# Mutations in a minibinder designed against a DUF1871 domain-containing protein

The starting design was an 86-residue minibinder directed at a DUF1871 domain-containing protein from Bacillaceae.

Target sequence: MEGSSSVSMQRKKEIVNKIINDWDPMGLIAMGAREDRYIVEIEQIVDGLYQTDTVDEFAARIKLCLDYSFSTDFSSITCLQVAVLIWEEVNE

Starting design: SESIEEVLKEAIEEAKEAEKPSTPEELLEKMAEAAKKFLEAARKEGELDEYSEEEVILLMYRVGKKYSKKFAEGITFEEFKKRVLQ

A model of the two together, with the target as the first chain:
Amino acid sequence: MEGSSSVSMQRKKEIVNKIINDWDPMGLIAMGAREDRYIVEIEQIVDGLYQTDTVDEFAARIKLCLDYSFSTDFSSITCLQVAVLIWEEVNE
Amino acid sequence: SESIEEVLKEAIEEAKEAEKPSTPEELLEKMAEAAKKFLEAARKEGELDEYSEEEVILLMYRVGKKYSKKFAEGITFEEFKKRVLQ
Repeated sequence: MEGSSSVSMQRKKEIVNKIINDWDPMGLIAMGAREDRYIVEIEQIVDGLYQTDTVDEFAARIKLCLDYSFSTDFSSITCLQVAVLIWEEVNE
Repeated sequence: SESIEEVLKEAIEEAKEAEKPSTPEELLEKMAEAAKKFLEAARKEGELDEYSEEEVILLMYRVGKKYSKKFAEGITFEEFKKRVLQ
């Protein structure tokens, strides 16, 4: 990810954590789960920031992570929106 | 058929090549063509049941602005949307 080099790993974790929890992709936090419910997925998505070169690759990584974790088929558009949001925050 | 992911990859490649077109009209045409393909792929995959055409076009505009400074500085969202929907 071209713009991720200017922000620390800890800051990236904070950004992804906030965005994923605000999104609450499975509604689990809204139903009473703790704020660390998505921590495994958040860590994988942060890794994706370092392992991908473009926002489309990053969005695909997000979708792959969530599809696998929750045995479902997340919207490609939703995952791209999330990817773009993370990217913009990381490169702010 | 071409997936959303494949069309998006092509769109990003086109945005990166946008530094090469010599005129604003050429740039608008290329970027809008890529977004039309993305919108059609989204329609085929059922994404327009949840997202409006405008929402998808806006997403493509944001991606385009990331990869092309000429696009970001030279083309408004309304111009882009109008061209995509023609």

In the binder's first helix, Ile4 and Glu5 met target Ser76, Leu8 lay against Asp56 and Leu80, and Ile12 touched Asp56. Phe38 in the second helix rested on target Ile77 and Leu80. The following loop placed Glu47 against target Ser75, Ser76 and Ile77, and Tyr51 against Ile77, Thr78 and Gln81. In the third helix, Leu59, Arg62, Val63, Lys66 and Tyr67 together covered target Val55, Leu80, Gln81, Val84, Trp87 and Glu88.

All structures and effects came from computation, not from experiment. Each step introduced mutations into the best binder so far, termed the reference.

## Step 1: Glu19Asp and Asp49Glu

Neither Glu19, in the first helix, nor Asp49, in the loop, made a persistent contact with the target. Owing to the two mutations, the complex was predicted to strengthen, and the variant became the reference. The new residues also lacked persistent contacts, so the interface did not explain the gain, and neither mutation could be credited alone.

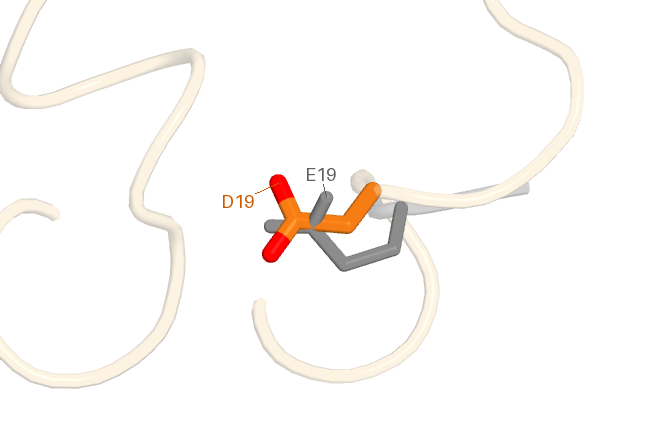
Glu19Asp, with the old side chain gray and the new one orange; target residues, blue in close-ups, are too distant to appear here. Only one of the repeated predictions is pictured each time, with dashes for its possible hydrogen bonds; the text counts only contacts that most of the models share.

## Step 2: Ile4Phe

Ile4, in the first helix, rested against target Ser76. When Ile4Phe was introduced, the modelled complex was much weaker, and the reference was kept. Phenylalanine reached target Ile77 as well as Ser76, but its rigid ring may have fitted poorly despite the added contact.

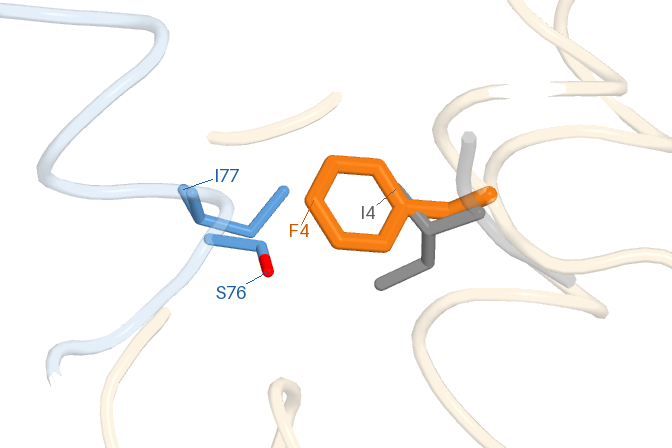
Ile4Phe beside target Ser76 and Ile77.

## Step 3: Lys16Gln

Lys16, in the first helix, only grazed target Thr54. In predicted binding, the comparison with Lys16Gln strongly favored the reference. The variant could not be placed reliably on the target, an effect that so marginal a contact did not explain.

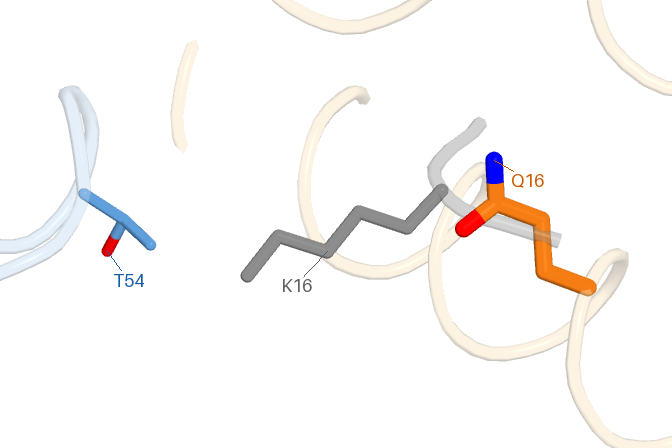
Lys16Gln superimposed on the reference pose, with target Thr54.

## Step 4: Ala34His and Tyr51Phe

Ala34, in the second helix, had no stable target contact, whereas Tyr51 lay against target Ile77, Thr78 and Gln81 and hydrogen-bonded to Thr78. As a result of the mutations, much predicted affinity was lost, and neither was retained. Phe51 touched only Ile77 and Thr78, without the hydrogen bond, and binder Val63 lost target Val55. His34 made no lasting contact but might have disturbed the binder's fold; this step could not separate the two mutations.

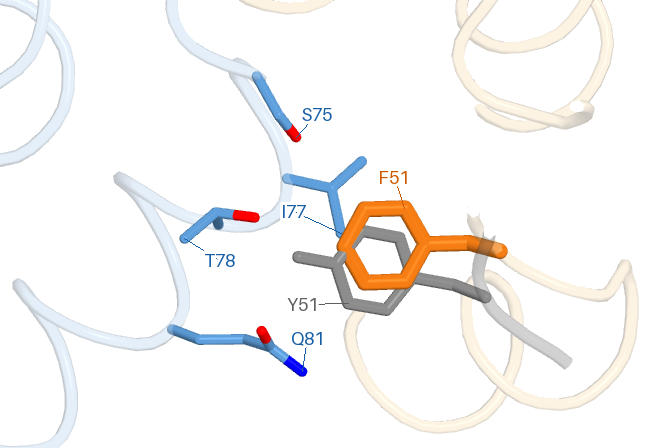
Tyr51Phe with target Ser75, Ile77, Thr78 and Gln81.

## Step 5: Lys9Arg and Leu59Asn

Lys9, in the first helix, brushed target Asp56, while Leu59, in the third, sat against Leu80, Gln81 and Val84. With both mutations, the binder was expected to bind far less strongly, and the reference stood. No reliable binding arrangement emerged. Placing polar asparagine on a largely hydrophobic patch was a plausible cause, although Lys9Arg may have contributed.

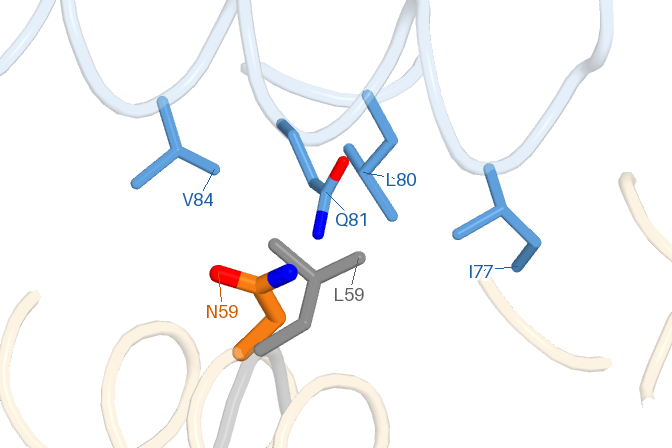
Leu59Asn superimposed on the reference pose, with target Ile77, Leu80, Gln81 and Val84.

## Step 6: Ile4Phe and Tyr51Ser

Ile4 contacted target Ser76, and Tyr51 spanned Ile77, Thr78 and Gln81. Owing to this pair of mutations, the predicted complex weakened greatly, and the variant was dropped. Its position on the target was uncertain. Serine probably could not cover the surface beneath the tyrosine ring, but Ile4Phe had already been very unfavorable alone.

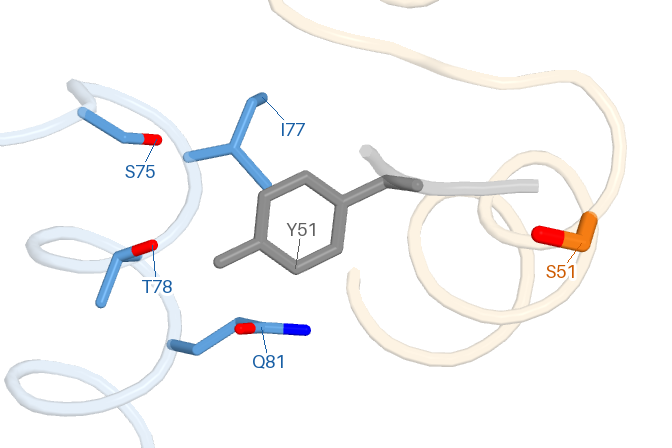
Tyr51Ser overlaid on the reference pose, with target Ser75, Ile77, Thr78 and Gln81.

## Step 7: Ala42Val

Ala42, in the second helix, lay just within reach of target Ile77. When valine was introduced, the computed complex was much weaker, so alanine stayed. Val42 packed directly against Ile77. Since binder Phe38, Glu47 and Tyr51 already surrounded that residue, the branched side chain may have crowded them.

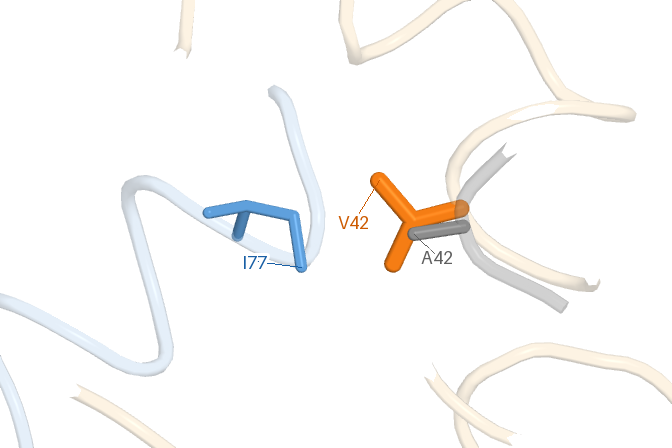
Ala42Val next to target Ile77.

## Step 8: Glu47Asn and Tyr51His

In the loop, Glu47 hydrogen-bonded to target Ser75 and the Ser76 backbone and lay against Ser75 and Ile77; Tyr51 covered Ile77, Thr78 and Gln81. Against the double mutant, the reference held the advantage in predicted binding. Asn47 kept only the Ile77 contact. His51 hydrogen-bonded to Ser75 and Thr78 and touched Ile77 and Thr78, while binder Ile4 gained Ile77. The new interactions apparently did not make up for the lost backbone bond and Gln81 contact.

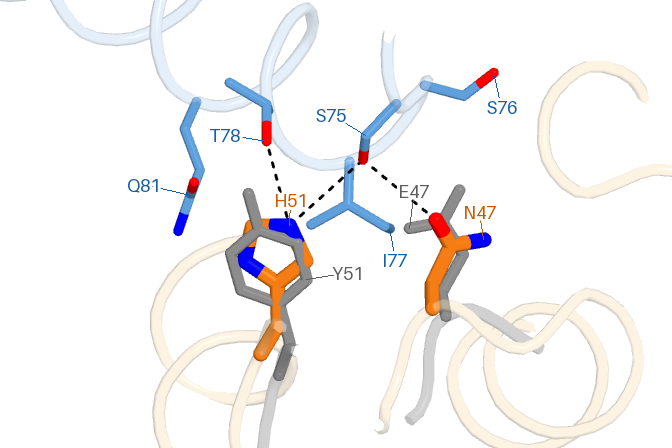
Tyr51His and Glu47Asn with target Ser75, Ser76, Ile77, Thr78 and Gln81.

## Step 9: Glu5Asp

Glu5, in the first helix, formed a hydrogen bond with target Ser76. As a result of Glu5Asp, predicted affinity fell, and the reference was unchanged. Asp5 scarcely reached Ser76, suggesting that the same charge on a side chain one methylene shorter was not enough.

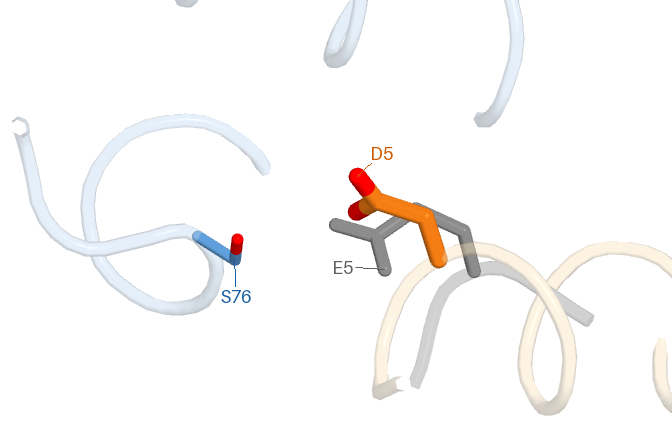
Glu5Asp beside target Ser76.

## Step 10: Glu47Asp

Glu47 linked target Ser75 and the Ser76 backbone through hydrogen bonds. With aspartate in its place, the binder was predicted to bind far less strongly, and glutamate was retained. Asp47 still bonded to Ser75 and touched Ile77 but missed the Ser76 backbone, which probably required the longer side chain.

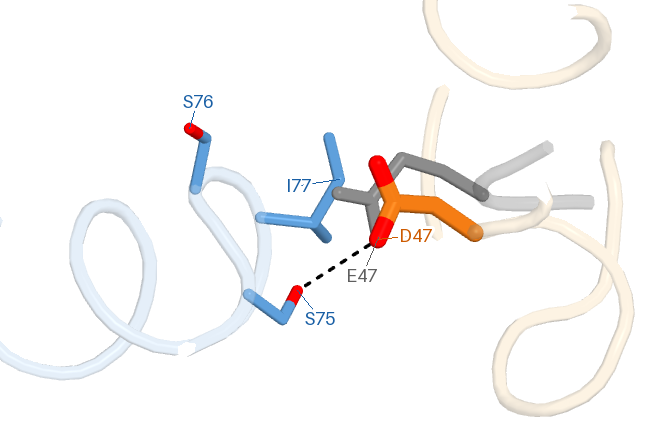
Glu47Asp with target Ser75, Ser76 and Ile77.

## Step 11: Ala42Arg

Ala42 made only glancing contact with target Ile77. Owing to Ala42Arg, the modelled complex weakened sharply, and the mutation was discarded. No dependable placement was found. Together with the valine result, this suggested that the position had little room for anything larger than alanine, whether hydrophobic or charged.

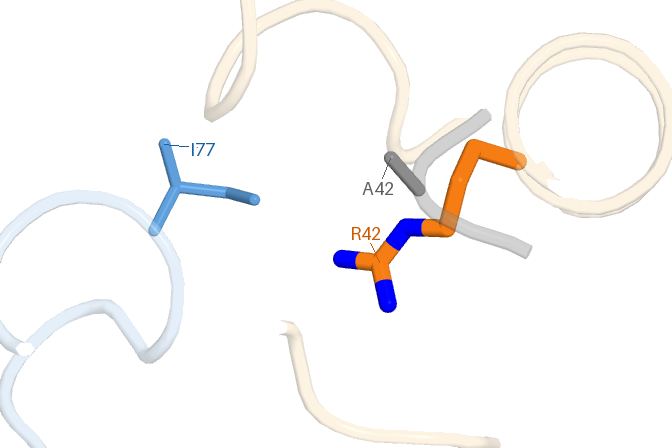
Ala42Arg overlaid on the reference pose, with target Ile77.

## Step 12: Lys66Ile

In the reference, Lys66 of the third helix lay against target Trp87 and formed a salt bridge with Glu88. When Lys66Ile was introduced, the predicted complex was much tighter, and this variant became the reference. Ile66 gave up the salt bridge, kept Trp87 and added Val55. A branched hydrocarbon probably suited these hydrophobic residues better than a flexible, charged lysine, and binder Arg62 still supplied a partner for Glu88.

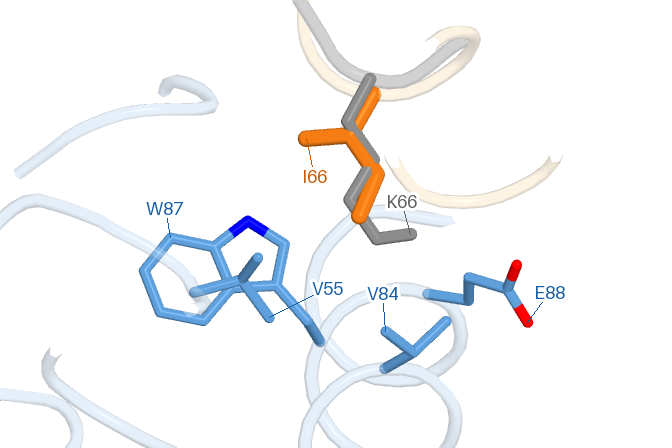
Lys66Ile with target Val55, Val84, Trp87 and Glu88.

## Step 13: Glu47Leu

Glu47 still hydrogen-bonded to target Ser75 and the Ser76 backbone and touched Ile77. Between Glu47Leu and the reference, predicted binding favored the reference by a wide margin. Leu47 preserved the Ile77 contact, but its side chain could form no hydrogen bonds, so packing alone appeared insufficient here.

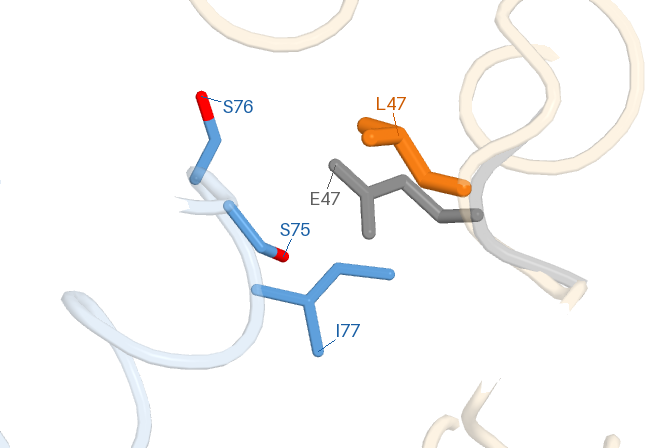
Glu47Leu with target Ser75, Ser76 and Ile77.

## Step 14: Glu55Asp

Binder Glu55, in the third helix, had no consistent contact with the target. As a result of Glu55Asp, predicted affinity was essentially neither gained nor lost, and the reference remained. Asp55 likewise stayed out of the interface. Binder Tyr51 gained a hydrogen bond to target Gln81, without evident benefit.

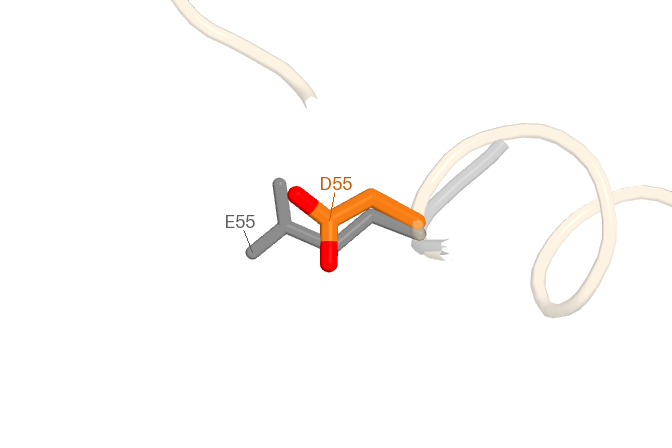
Glu55Asp, with no target residue near enough to be drawn.

## Step 15: Ile4Phe and Tyr51Phe

Ile4 touched target Ser76, while Tyr51 lay across Ile77, Thr78 and Gln81 and bonded to Thr78. With phenylalanine at both positions, the binder was expected to bind less strongly, and the pair was not adopted. Phe51 kept the packing without the hydrogen bond. Phe4 touched Ser76 and Ile77, and binder Glu5 lost its bond to Ser76, perhaps displaced by the neighboring ring.

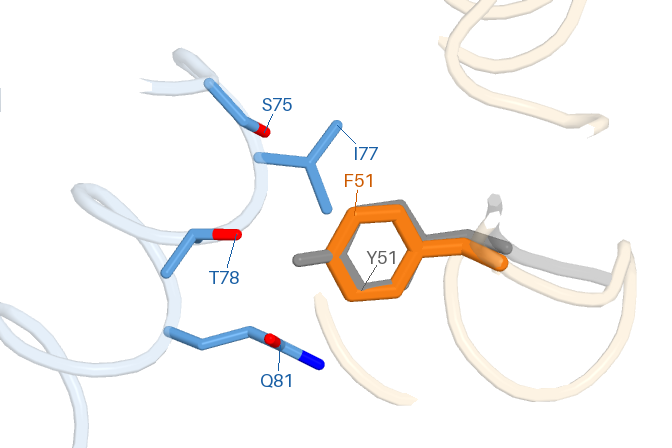
Tyr51Phe beside target Ser75, Ile77, Thr78 and Gln81.

## Step 16: Val63Ile

Val63, in the third helix, rested on target Val55. With Val63Ile, the modelled complex stayed about as strong as before, so valine was kept. Ile63 reached target Leu80 and Val84 as well as Val55, but binder Ile66 lost its own Val55 contact. The gain and loss may have cancelled.

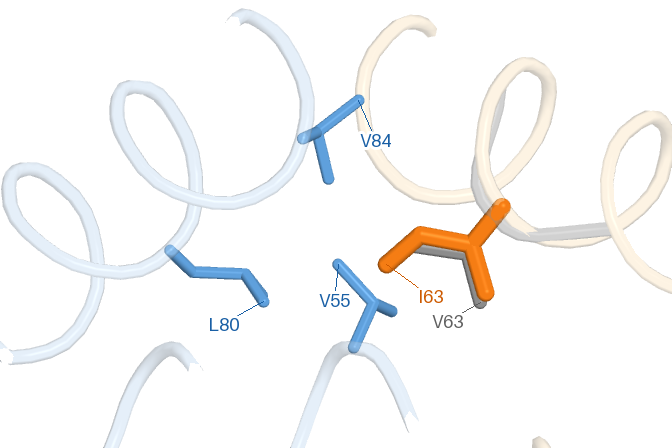
Val63Ile with target Val55, Leu80 and Val84.

## Step 17: Tyr51Phe and Glu55Asp

Tyr51 covered target Ile77, Thr78 and Gln81 and hydrogen-bonded to Thr78; binder Glu55 had no regular partner on the target. When both mutations were introduced, predicted binding was little different, and the reference was retained. Phe51 preserved the packing but not the bond, and Asp55 made no stable contact. Since Glu55Asp alone had been neutral, the tyrosine hydroxyl appeared dispensable here. By inference, Ala34His and Ile4Phe were the likelier causes of the losses in steps 4 and 15, although step 4 used an earlier reference.

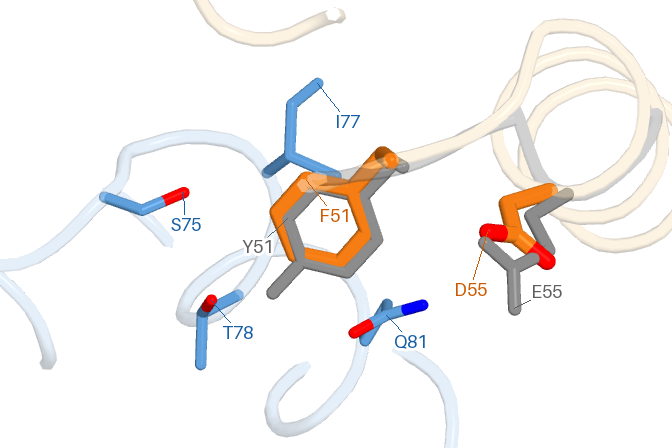
Tyr51Phe and Glu55Asp with target Ser75, Ile77, Thr78 and Gln81.

## Final design: Glu19Asp, Asp49Glu and Lys66Ile

The best design was the reference established in step 12, which was predicted to bind far better than the starting design and had a confidently modelled interface.

Final sequence: SESIEEVLKEAIEEAKEADKPSTPEELLEKMAEAAKKFLEAARKEGELEEYSEEEVILLMYRVGKIYSKKFAEGITFEEFKKRVLQ

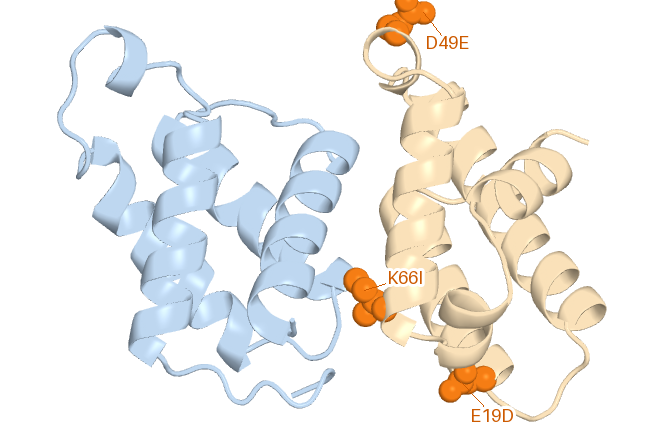
The final complex, with the target pale blue, the binder pale orange and side chains that differ from the start as orange spheres.

The predictions favored hydrophobic side chains against target Val55, Leu80, Val84 and Trp87: leucine at binder position 59, valine or isoleucine at 63 and, most clearly, isoleucine rather than lysine at 66. Binder Leu8, Ile12, Phe38, Arg62 and Tyr67 also carried the interface, with Arg62 pairing with target Glu88 and Tyr67 bonding to the Val55 backbone, but these were never varied.

Around target Ser75 and Ser76, the predictions favored the reach and hydrogen bonding of glutamate at binder positions 5 and 47. Around target Ile77, they favored tyrosine or phenylalanine at binder position 51 and a small alanine at 42. They argued against shortening either glutamate, making position 47 hydrophobic, adding bulk at 4 or 42 and, for unclear reasons, replacing Lys16 with glutamine. Histidine at 34 and asparagine at 59 were also suspect, although each was tested only alongside another mutation.